User: Which surface of the target, a Streptomyces lipid/polyisoprenoid-binding YceI-like domain-containing protein, does this minibinder cover?

Target: METNQDRTAAAPGLGRYAIDPGGSTVTFRTRHVFGLLPVSGSFAIRSGTVDITEPLDASSVSAEIDTASFSTGSRQRDAAVRSPRFLDADRHPLITFTADRLDGTNVLGTLTVCGIARPLSLSIAESTSSTGAFTAVATARVDRTAFGVTASPGMAGRRLDMTVRVRCTRP

Starting binder: SYMMELVRQIIALLQRRLASGAAEGERAAGQRGLLRYLQRIDAAGEENEDLKAFMTEEIQESFIAQLEEQERQQ

Co-folded model of the target and the binder:
């Protein structure tokens, strides 16, 4: 599961944790306008849980992301992306991620966007633990077209580089 | 329209940048793609939703300034 690159890093204690939405972030980077315009933005986590088990590779994750929380700092762009042409946040208010398997530092799960479920692996870049809490940073590359979000090719970036920072605490 | 005048200004900047050969690799490919896209919009004579959403006035002005700075550094 974990590499031996940091033998002093503690794995999280066993049991169930809640993801703290206020202490957690989902950010992304993409490139719009035929790759010429780097854009970064964020989503808000609505809720989630992590169950840390023995063996660790059977641990599980469930998270809900508020689709309408999509933000890049441009009102016109954000409104377009929330609209039916893209994420259709009114019809699909939640983006969800679930996983019940780890393979090394990879969380092997399923991302659902616009009601379409696709495999997604999150790569854990760091994790730190304390009594009753842990934090983790994970990354993934998401291709929006896998979820049927195909509008504005070239102008809207196809791939998003996601960074997820979670703070998890015992209920 | 104001948007169409900016489109034409960006077209001119892209044409000069590409003719100079200063752009490389994926950046040059992106500039050629945007040039073709904007030329279609200019030929059609009207704005479209993608242009408004992804190249807002503030972003267009910043993008133009960035292209002009790169041209001066050649």
């Amino acid at each position: 599961m974990e590499t031996n690159q940091d033998r002093t890093a503690a794995a999280p204690g066993l049991g169930r944790y809640a993801i703290d939405p206020g202490g957690s972030t989902v950010t992304f980077r993409t490139r719009h306008v035929f790759g010429l315009l780097p854009v970064s933005g964020s989503f808000a986590i609505r809720s989630g849980t992590v169950d840390i088990t023995e063996p660790l590779d059977a641990s599980s994750v469930s998270a809900e992301i508020d689709t309408a929380s999509f933000s890049t700092g441009s009102r016109q762009r954000d409104a377009a992306v929330r609209s039916p042409r893209f994420l259709d946040a009114d019809r699909h208010p939640l983006i969800t991620f679930t996983a019940d398997r780890l393979d090394g530092t990879n969380v092997l799960g399923t991302l659902t966007v616009c009601g379409i479920a696709r495999p997604l692996s999150l790569s854990i870049a760091e994790s730190t633990s304390s009594t009753g809490a842990f934090t983790a940073v994970a990354t993934a590359r998401v291709d929006r077209t896998a979820f049927g979000v195909t509008a504005s090719p070239g102008m809207a970036g196809r791939r998003l580089d996601m960074t997820v920072r979670v703070r998890c605490t015992r209920p | 329209s104001y948007m169409m005048e900016l489109v034409r200004q960006i077209i001119a900047l892209l044409q000069r940048r590409l003719a100079s050969g200063a752009a490389e690799g994926e950046r040059a490919a992106g500039q050629r793609g945007l040039l073709r896209y904007l030329q279609r919009i200019d030929a059609a004579g009207e704005e479209n939703e993608d242009l408004k959403a992804f190249m807002t006035e503030e972003i267009q002005e910043s993008f133009i300034a960035q292209l002009e700075e790169q041209e001066r550094q050649q």

Reply: It covers a hydrophobic patch formed by the target's Val33, Phe34, Leu36, Leu37 and Met155, and reaches polar residues including Arg85 and Ser152. Every structure and effect described here is a computed prediction, not a measurement.

User: Does binding survive mutating the binder's Gly33 to Trp, Ala53 to Asn and Ile59 to Leu?

Reply: Yes, and it is predicted to improve. Trp33 rests against target Phe34, Asn53 hydrogen-bonds to target Gln76 and touches Ala80, and Leu59 still meets target Leu37. Their contributions are inseparable here, and all three enter the parent sequence, the basis for the next round.

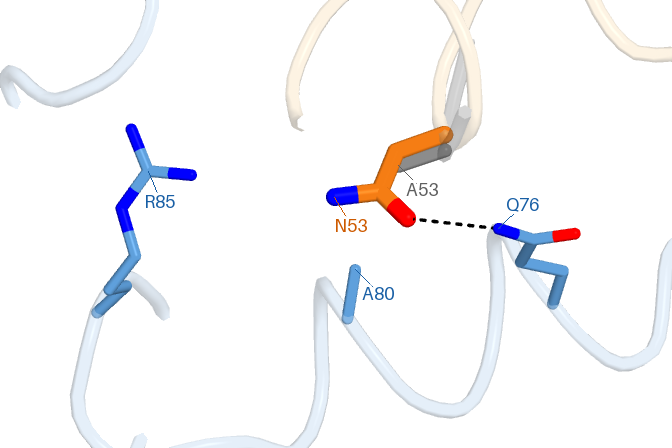
Ala53 to Asn, with the old side chain gray, the new orange, and target Gln76, Ala80 and Arg85 blue. Throughout, dashed lines are the polar contacts of just the one model drawn; some don't hold up in repeat predictions, and the text doesn't count them.

User: Do Trp33 to Gly, Asn53 to Ala and Thr56 to Ser cost any binding?

Reply: Yes, predicted binding falls sharply, with no reliable placement for the binder. Losing the ring against target Phe34 and the hydrogen bond to target Gln76 may contribute.

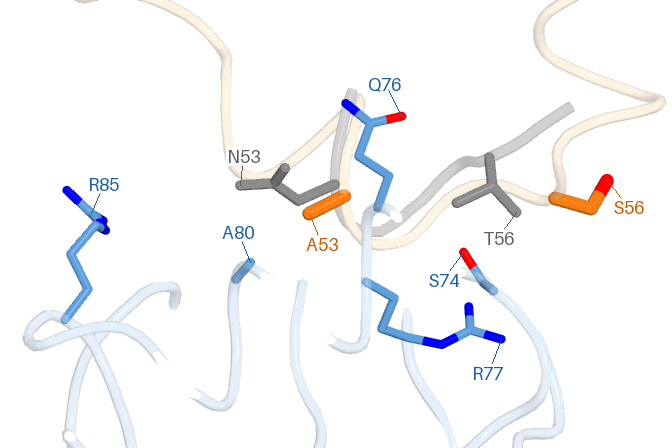
Asn53 to Ala and Thr56 to Ser, near target Ser74, Gln76 and Arg77.

User: I'm curious whether Arg27 to Glu with Leu59 to Ile holds the target more firmly.

Reply: No, far less firmly in the prediction. Glu27 meets target Phe34 and Gly35, and binder Glu58 pairs with target Arg77, but Ile59 leaves target Leu37 and binder Asp50 leaves target Met155. The rearrangement apparently loses more than it gains.

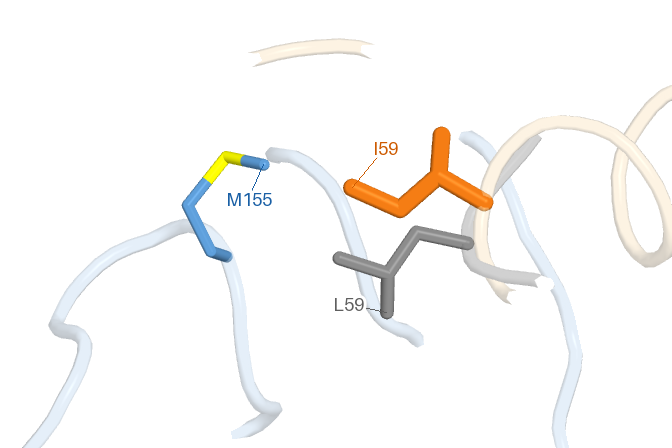
Leu59 to Ile near target Met155, with the old binder overlaid on the new pose.

User: Does binding withstand Arg27 to Tyr, Tyr37 to Phe and Met55 to Ala?

Reply: No, it is predicted to weaken greatly, and the pose is uncertain. Possible causes include shortening Met55, which touches target Val33, and removing Tyr37's hydroxyl.

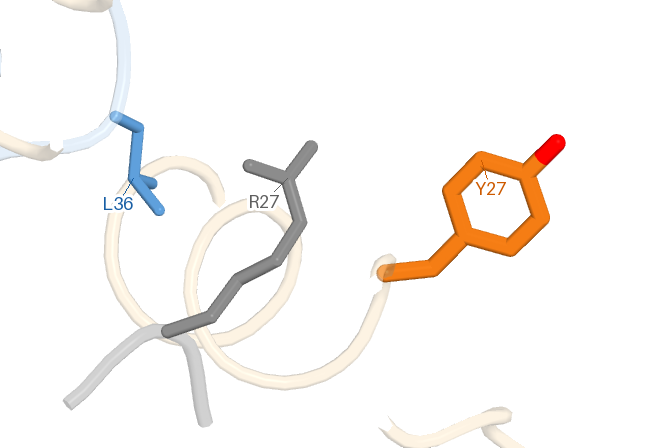
Arg27 to Tyr near target Leu36, overlaid on the parent's pose.

User: Is there a price for Tyr37 to Leu, Asp50 to Glu and Phe54 to Leu?

Reply: Yes, a large predicted loss, without a dependable pose. The parent's Phe54 nestles among target His32, Arg77, Phe86, Met155 and Ala156, a pocket leucine may underfill. Longer Glu50 could also misalign the bonds to target Arg85 and Ser152.

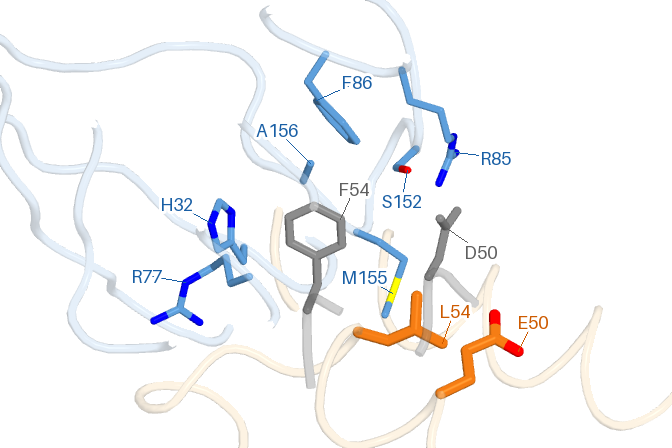
Phe54 to Leu and Asp50 to Glu, overlaid on the parent's pose near target His32, Arg85 and Met155.

User: Would Arg27 to Tyr with Phe54 to Met tighten the grip?

Reply: No, the modelled grip is much looser. Tyr27 reaches target Arg31, Phe34 and Gly35, but Met54 finds no stable partner. The binder shifts, and its Leu34 and Tyr37 lose hydrophobic contacts, suggesting that Phe54 serves as an anchor.

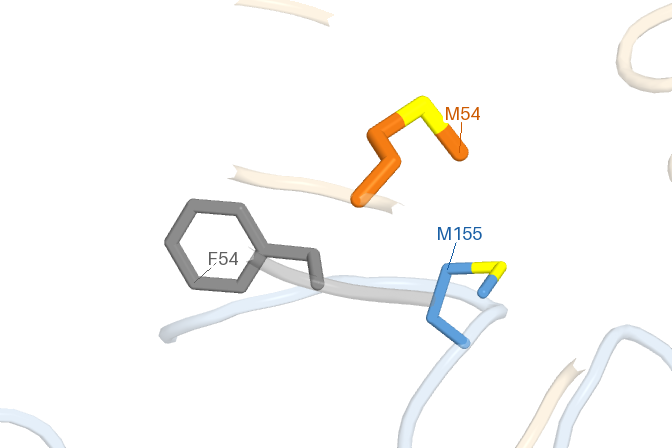
Phe54 to Met near target Met155, with the old binder overlaid on the new pose.

User: Does binding stay intact with Gly30 to Tyr, Phe54 to Met and Met55 to Ile?

Reply: No, computed binding drops steeply, and no clear pose emerges. Flexible methionine may replace the Phe54 ring poorly, though either other mutation could contribute.

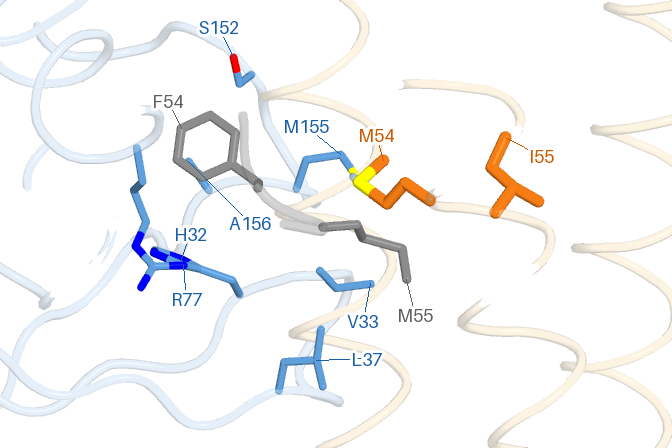
Phe54 to Met and Met55 to Ile, overlaid on the parent's pose near target His32, Val33 and Met155.

User: Do we lose anything with Gly30 to Phe, Gln31 to Leu and Phe54 to Val?

Reply: Yes, a great deal of predicted binding, and the placement is unresolved. Valine is probably too short for the pocket, while Phe30 may crowd target Phe34 and Leu36.

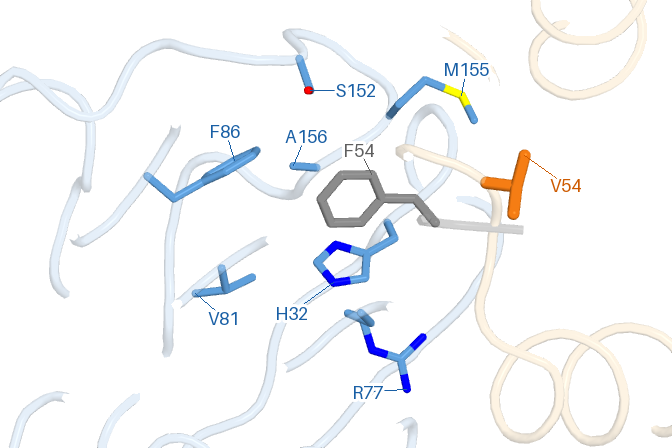
Phe54 to Val, overlaid on the parent's pose near target His32, Phe86 and Met155.

User: Do Gln9 to Arg, Gly30 to Arg and Trp33 to Gly give a firmer hold than the parent sequence?

Reply: No, a weaker one is expected. Arg9 makes no lasting contact, and Gly33 only grazes target Phe34. Arg30 hydrogen-bonds to the backbone of target Gly35 but approaches target Arg31, which may repel it.

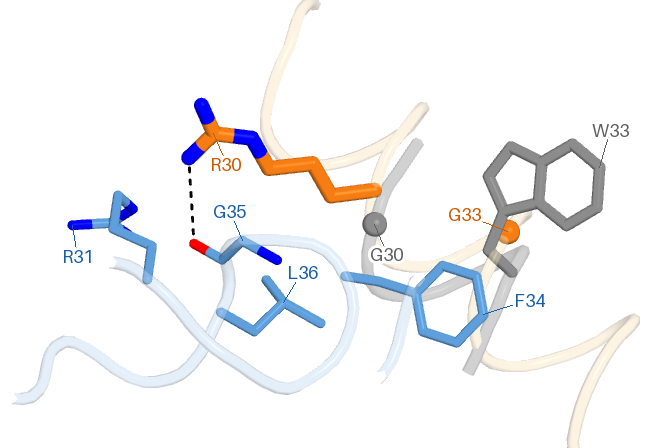
Gly30 to Arg and Trp33 to Gly, near target Arg31, Phe34 and Gly35.

User: Does binding survive Gln31 to Leu with Asn53 to Ala?

Reply: No, it weakens greatly in the prediction. Leu31 still touches target Leu36, but Ala53 cannot hydrogen-bond to target Gln76, and binder Asp50 slips off target Met155. Those losses are plausible causes.

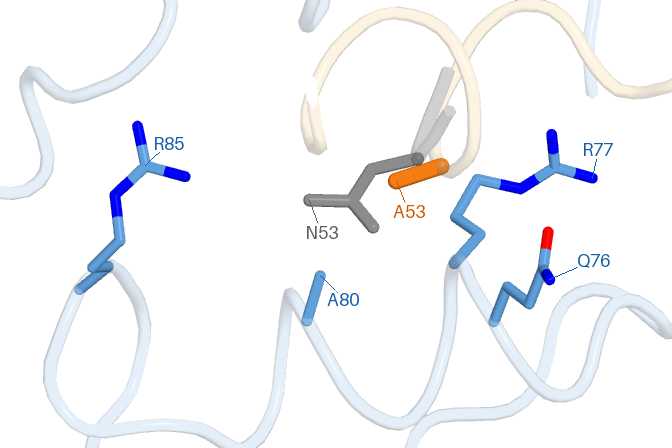
Asn53 to Ala near target Gln76, Arg77 and Ala80.

User: Do Arg27 to Glu and Trp33 to Gly cost us anything?

Reply: No, predicted binding improves, and both join the parent sequence. Glu27 only brushes target Leu36, and Gly33 gives up most contact with target Phe34. The gain may partly reflect removing a positive charge near target Arg31.

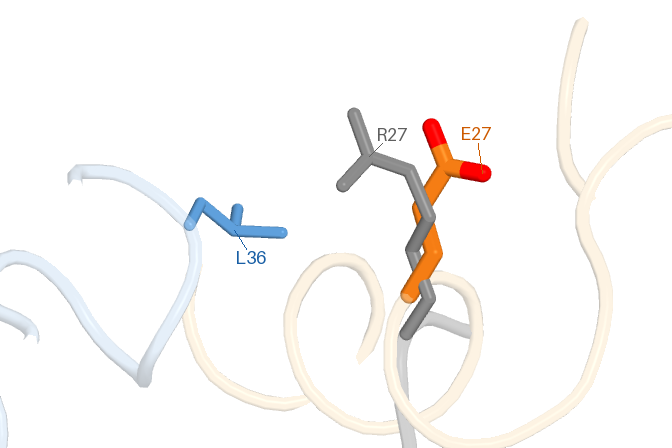
Arg27 to Glu near target Leu36.

User: I wonder whether Tyr37 to Lys with Asp50 to Gln binds more firmly.

Reply: No, far less firmly by prediction, with no trustworthy pose. Lysine lacks the ring that lies against target Phe34 and Met155, and neutral glutamine cannot keep the salt bridge to target Arg85. Either could matter.

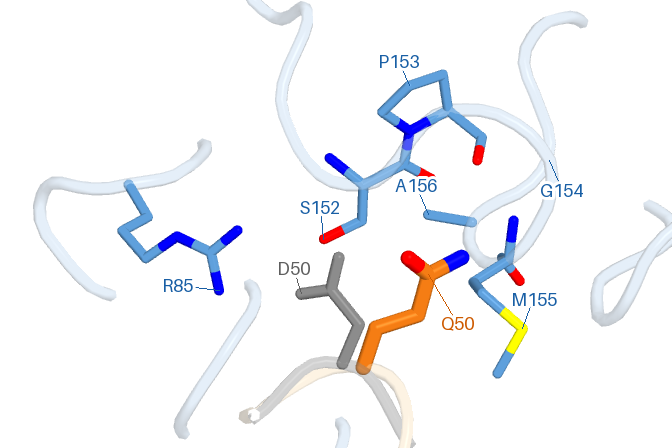
Asp50 to Gln, overlaid on the parent's pose near target Arg85 and Ser152.

User: Does binding come through Gly30 to Arg alone intact?

Reply: No, it is expected to weaken. Arg30 gains contact with target Phe34, Gly35 and Leu36, but repulsion from target Arg31 probably outweighs that.

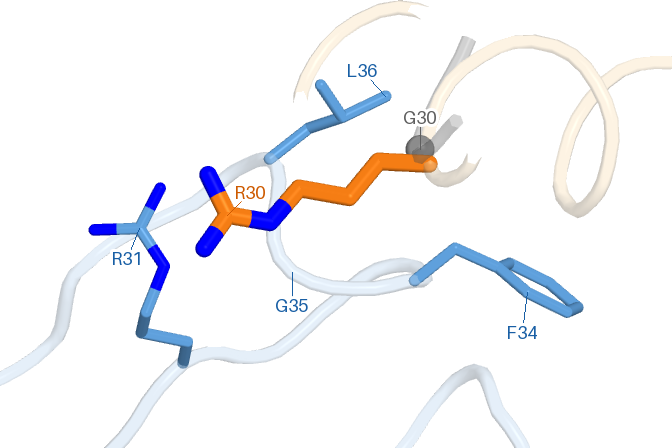
Gly30 to Arg near target Arg31, Phe34 and Leu36.

User: Does Glu49 to Tyr carry a cost?

Reply: Yes, modelled binding declines. Glu49 forms a salt bridge with target Arg85, whereas tyrosine merely leans on it, so the charge appears to matter.

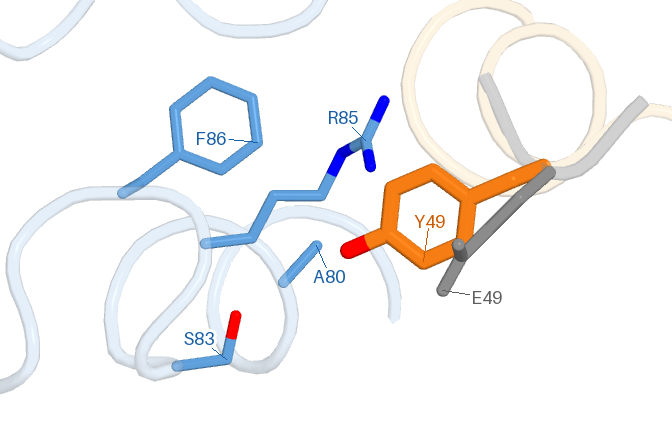
Glu49 to Tyr near target Ser83 and Arg85.

User: Is the target held more firmly with Leu59 to Ile alone?

Reply: Yes, more firmly in the prediction, so Ile59 enters the parent sequence. It sits against target Leu37, which leucine now only skims, and binder Phe63 gains contact with target Val33 and Leu37. Isoleucine's branching may seat this helix better in the present background.

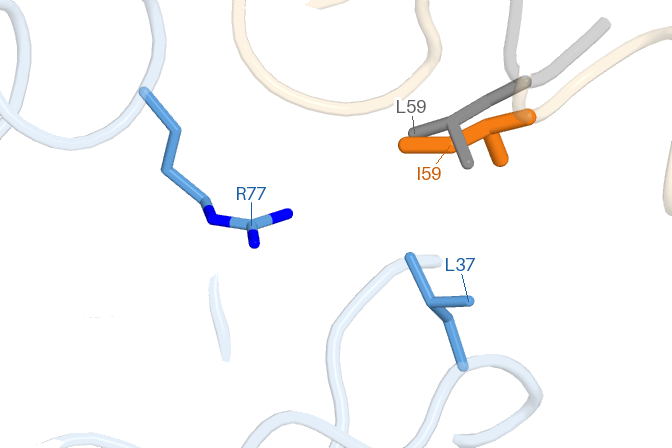
Leu59 to Ile near target Leu37 and Arg77.

User: Does binding withstand Glu27 to Asp and Tyr37 to Arg?

Reply: No, predicted binding falls steeply, leaving the pose uncertain. Asp27 keeps the negative charge, so the likelier cause is charged Arg37 beside hydrophobic target Phe34 and Met155.

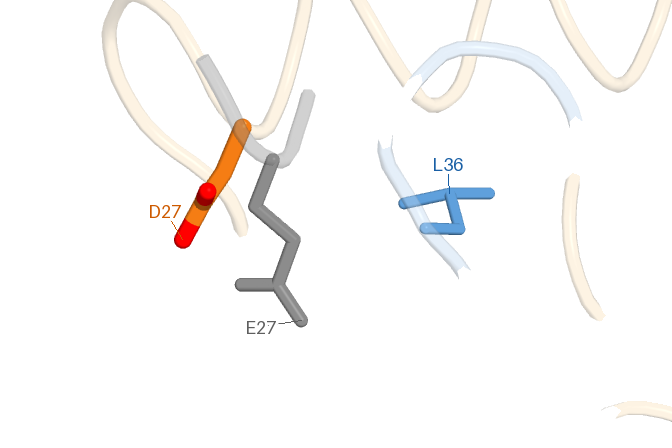
Glu27 to Asp near target Leu36, overlaid on the parent's pose.

User: Is any binding sacrificed with Gln31 to Met, Leu34 to Trp and Asn53 to Ile?

Reply: Yes, the computed loss is large. Met31 retains target Leu36, Trp34 adds target Met155, and Ile53 touches target Arg77 and Ala80. However, the hydrogen bond to target Gln76 disappears and binder Phe63 leaves target Val33, which the added bulk apparently cannot offset.

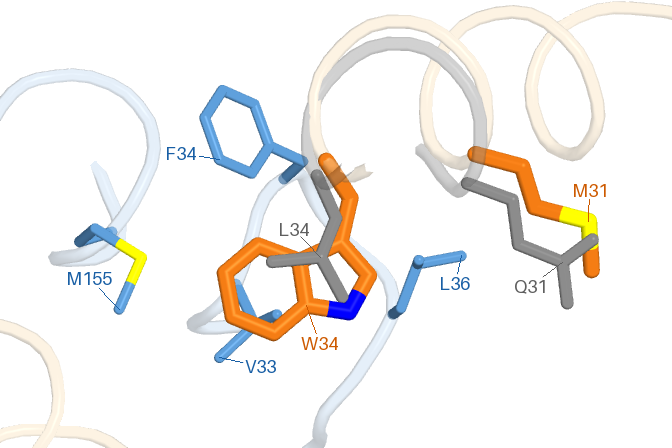
Leu34 to Trp and Gln31 to Met, near target Val33, Phe34, Leu36 and Met155.

User: Would Gly30 to Ile, Leu51 to Tyr and Ile59 to Val strengthen the hold?

Reply: No, the predicted hold is much weaker. Tyr51 hardly reaches target Met155, and Val59 retains target Leu37. Ile30 meets target Phe34 and Leu36 while binder Gln31 and Leu34 lose contacts, so it may wedge their helix away.

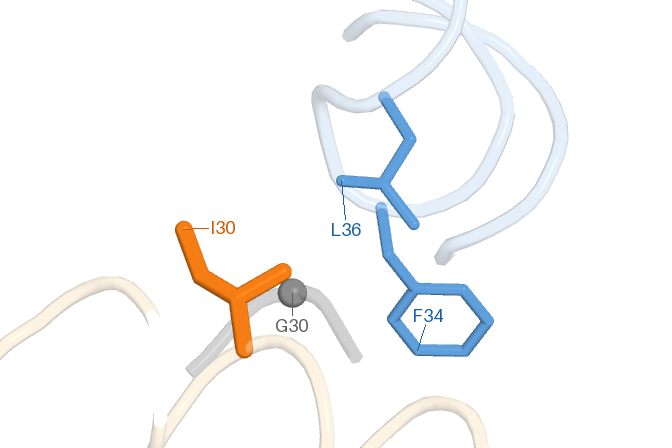
Gly30 to Ile near target Phe34 and Leu36.

User: Which design is best overall?

Reply: The current parent sequence, predicted to bind far better than the start, with a confidently modelled interface: SYMMELVRQIIALLQRRLASGAAEGEEAAGQRGLLRYLQRIDAAGEENEDLKNFMTEEIQESFIAQLEEQERQQ

Its net mutations are Arg27 to Glu and Ala53 to Asn. It differs from the poorly ranked third-round variant only in having Gly33 instead of Trp, so tryptophan appears unfavorable in this background.

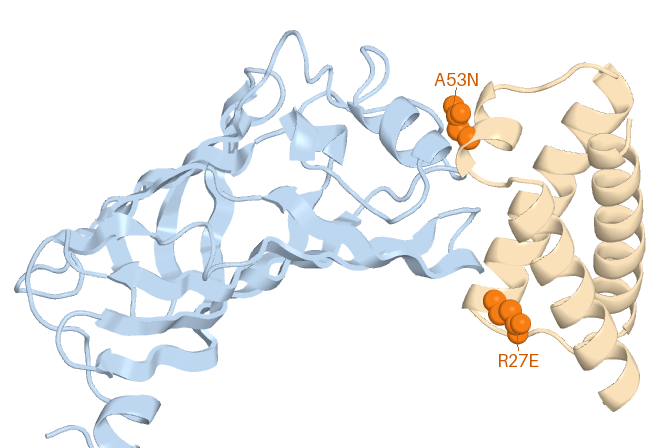
The final complex, with the target pale blue, the binder pale orange and side chains differing from the start as orange spheres.

User: What does this target want from a binder?

Reply: The predictions favor aromatic Phe54 in the pocket around target His32, Phe86 and Met155, and Tyr37 against target Phe34 and Met155, although neither is mutated alone. Binder Gln31 and hydrophobic Leu34, Met55, Ile59 and Phe63 cover the target stretch from Val33 to Leu37.

Around that core, they favor acidic Glu49 and Asp50 facing target Arg85, and Asn53 hydrogen-bonding to target Gln76. They suggest avoiding positive charge near target Arg31, bulk at binder position 30, and trading polar bonds for extra hydrophobic contact.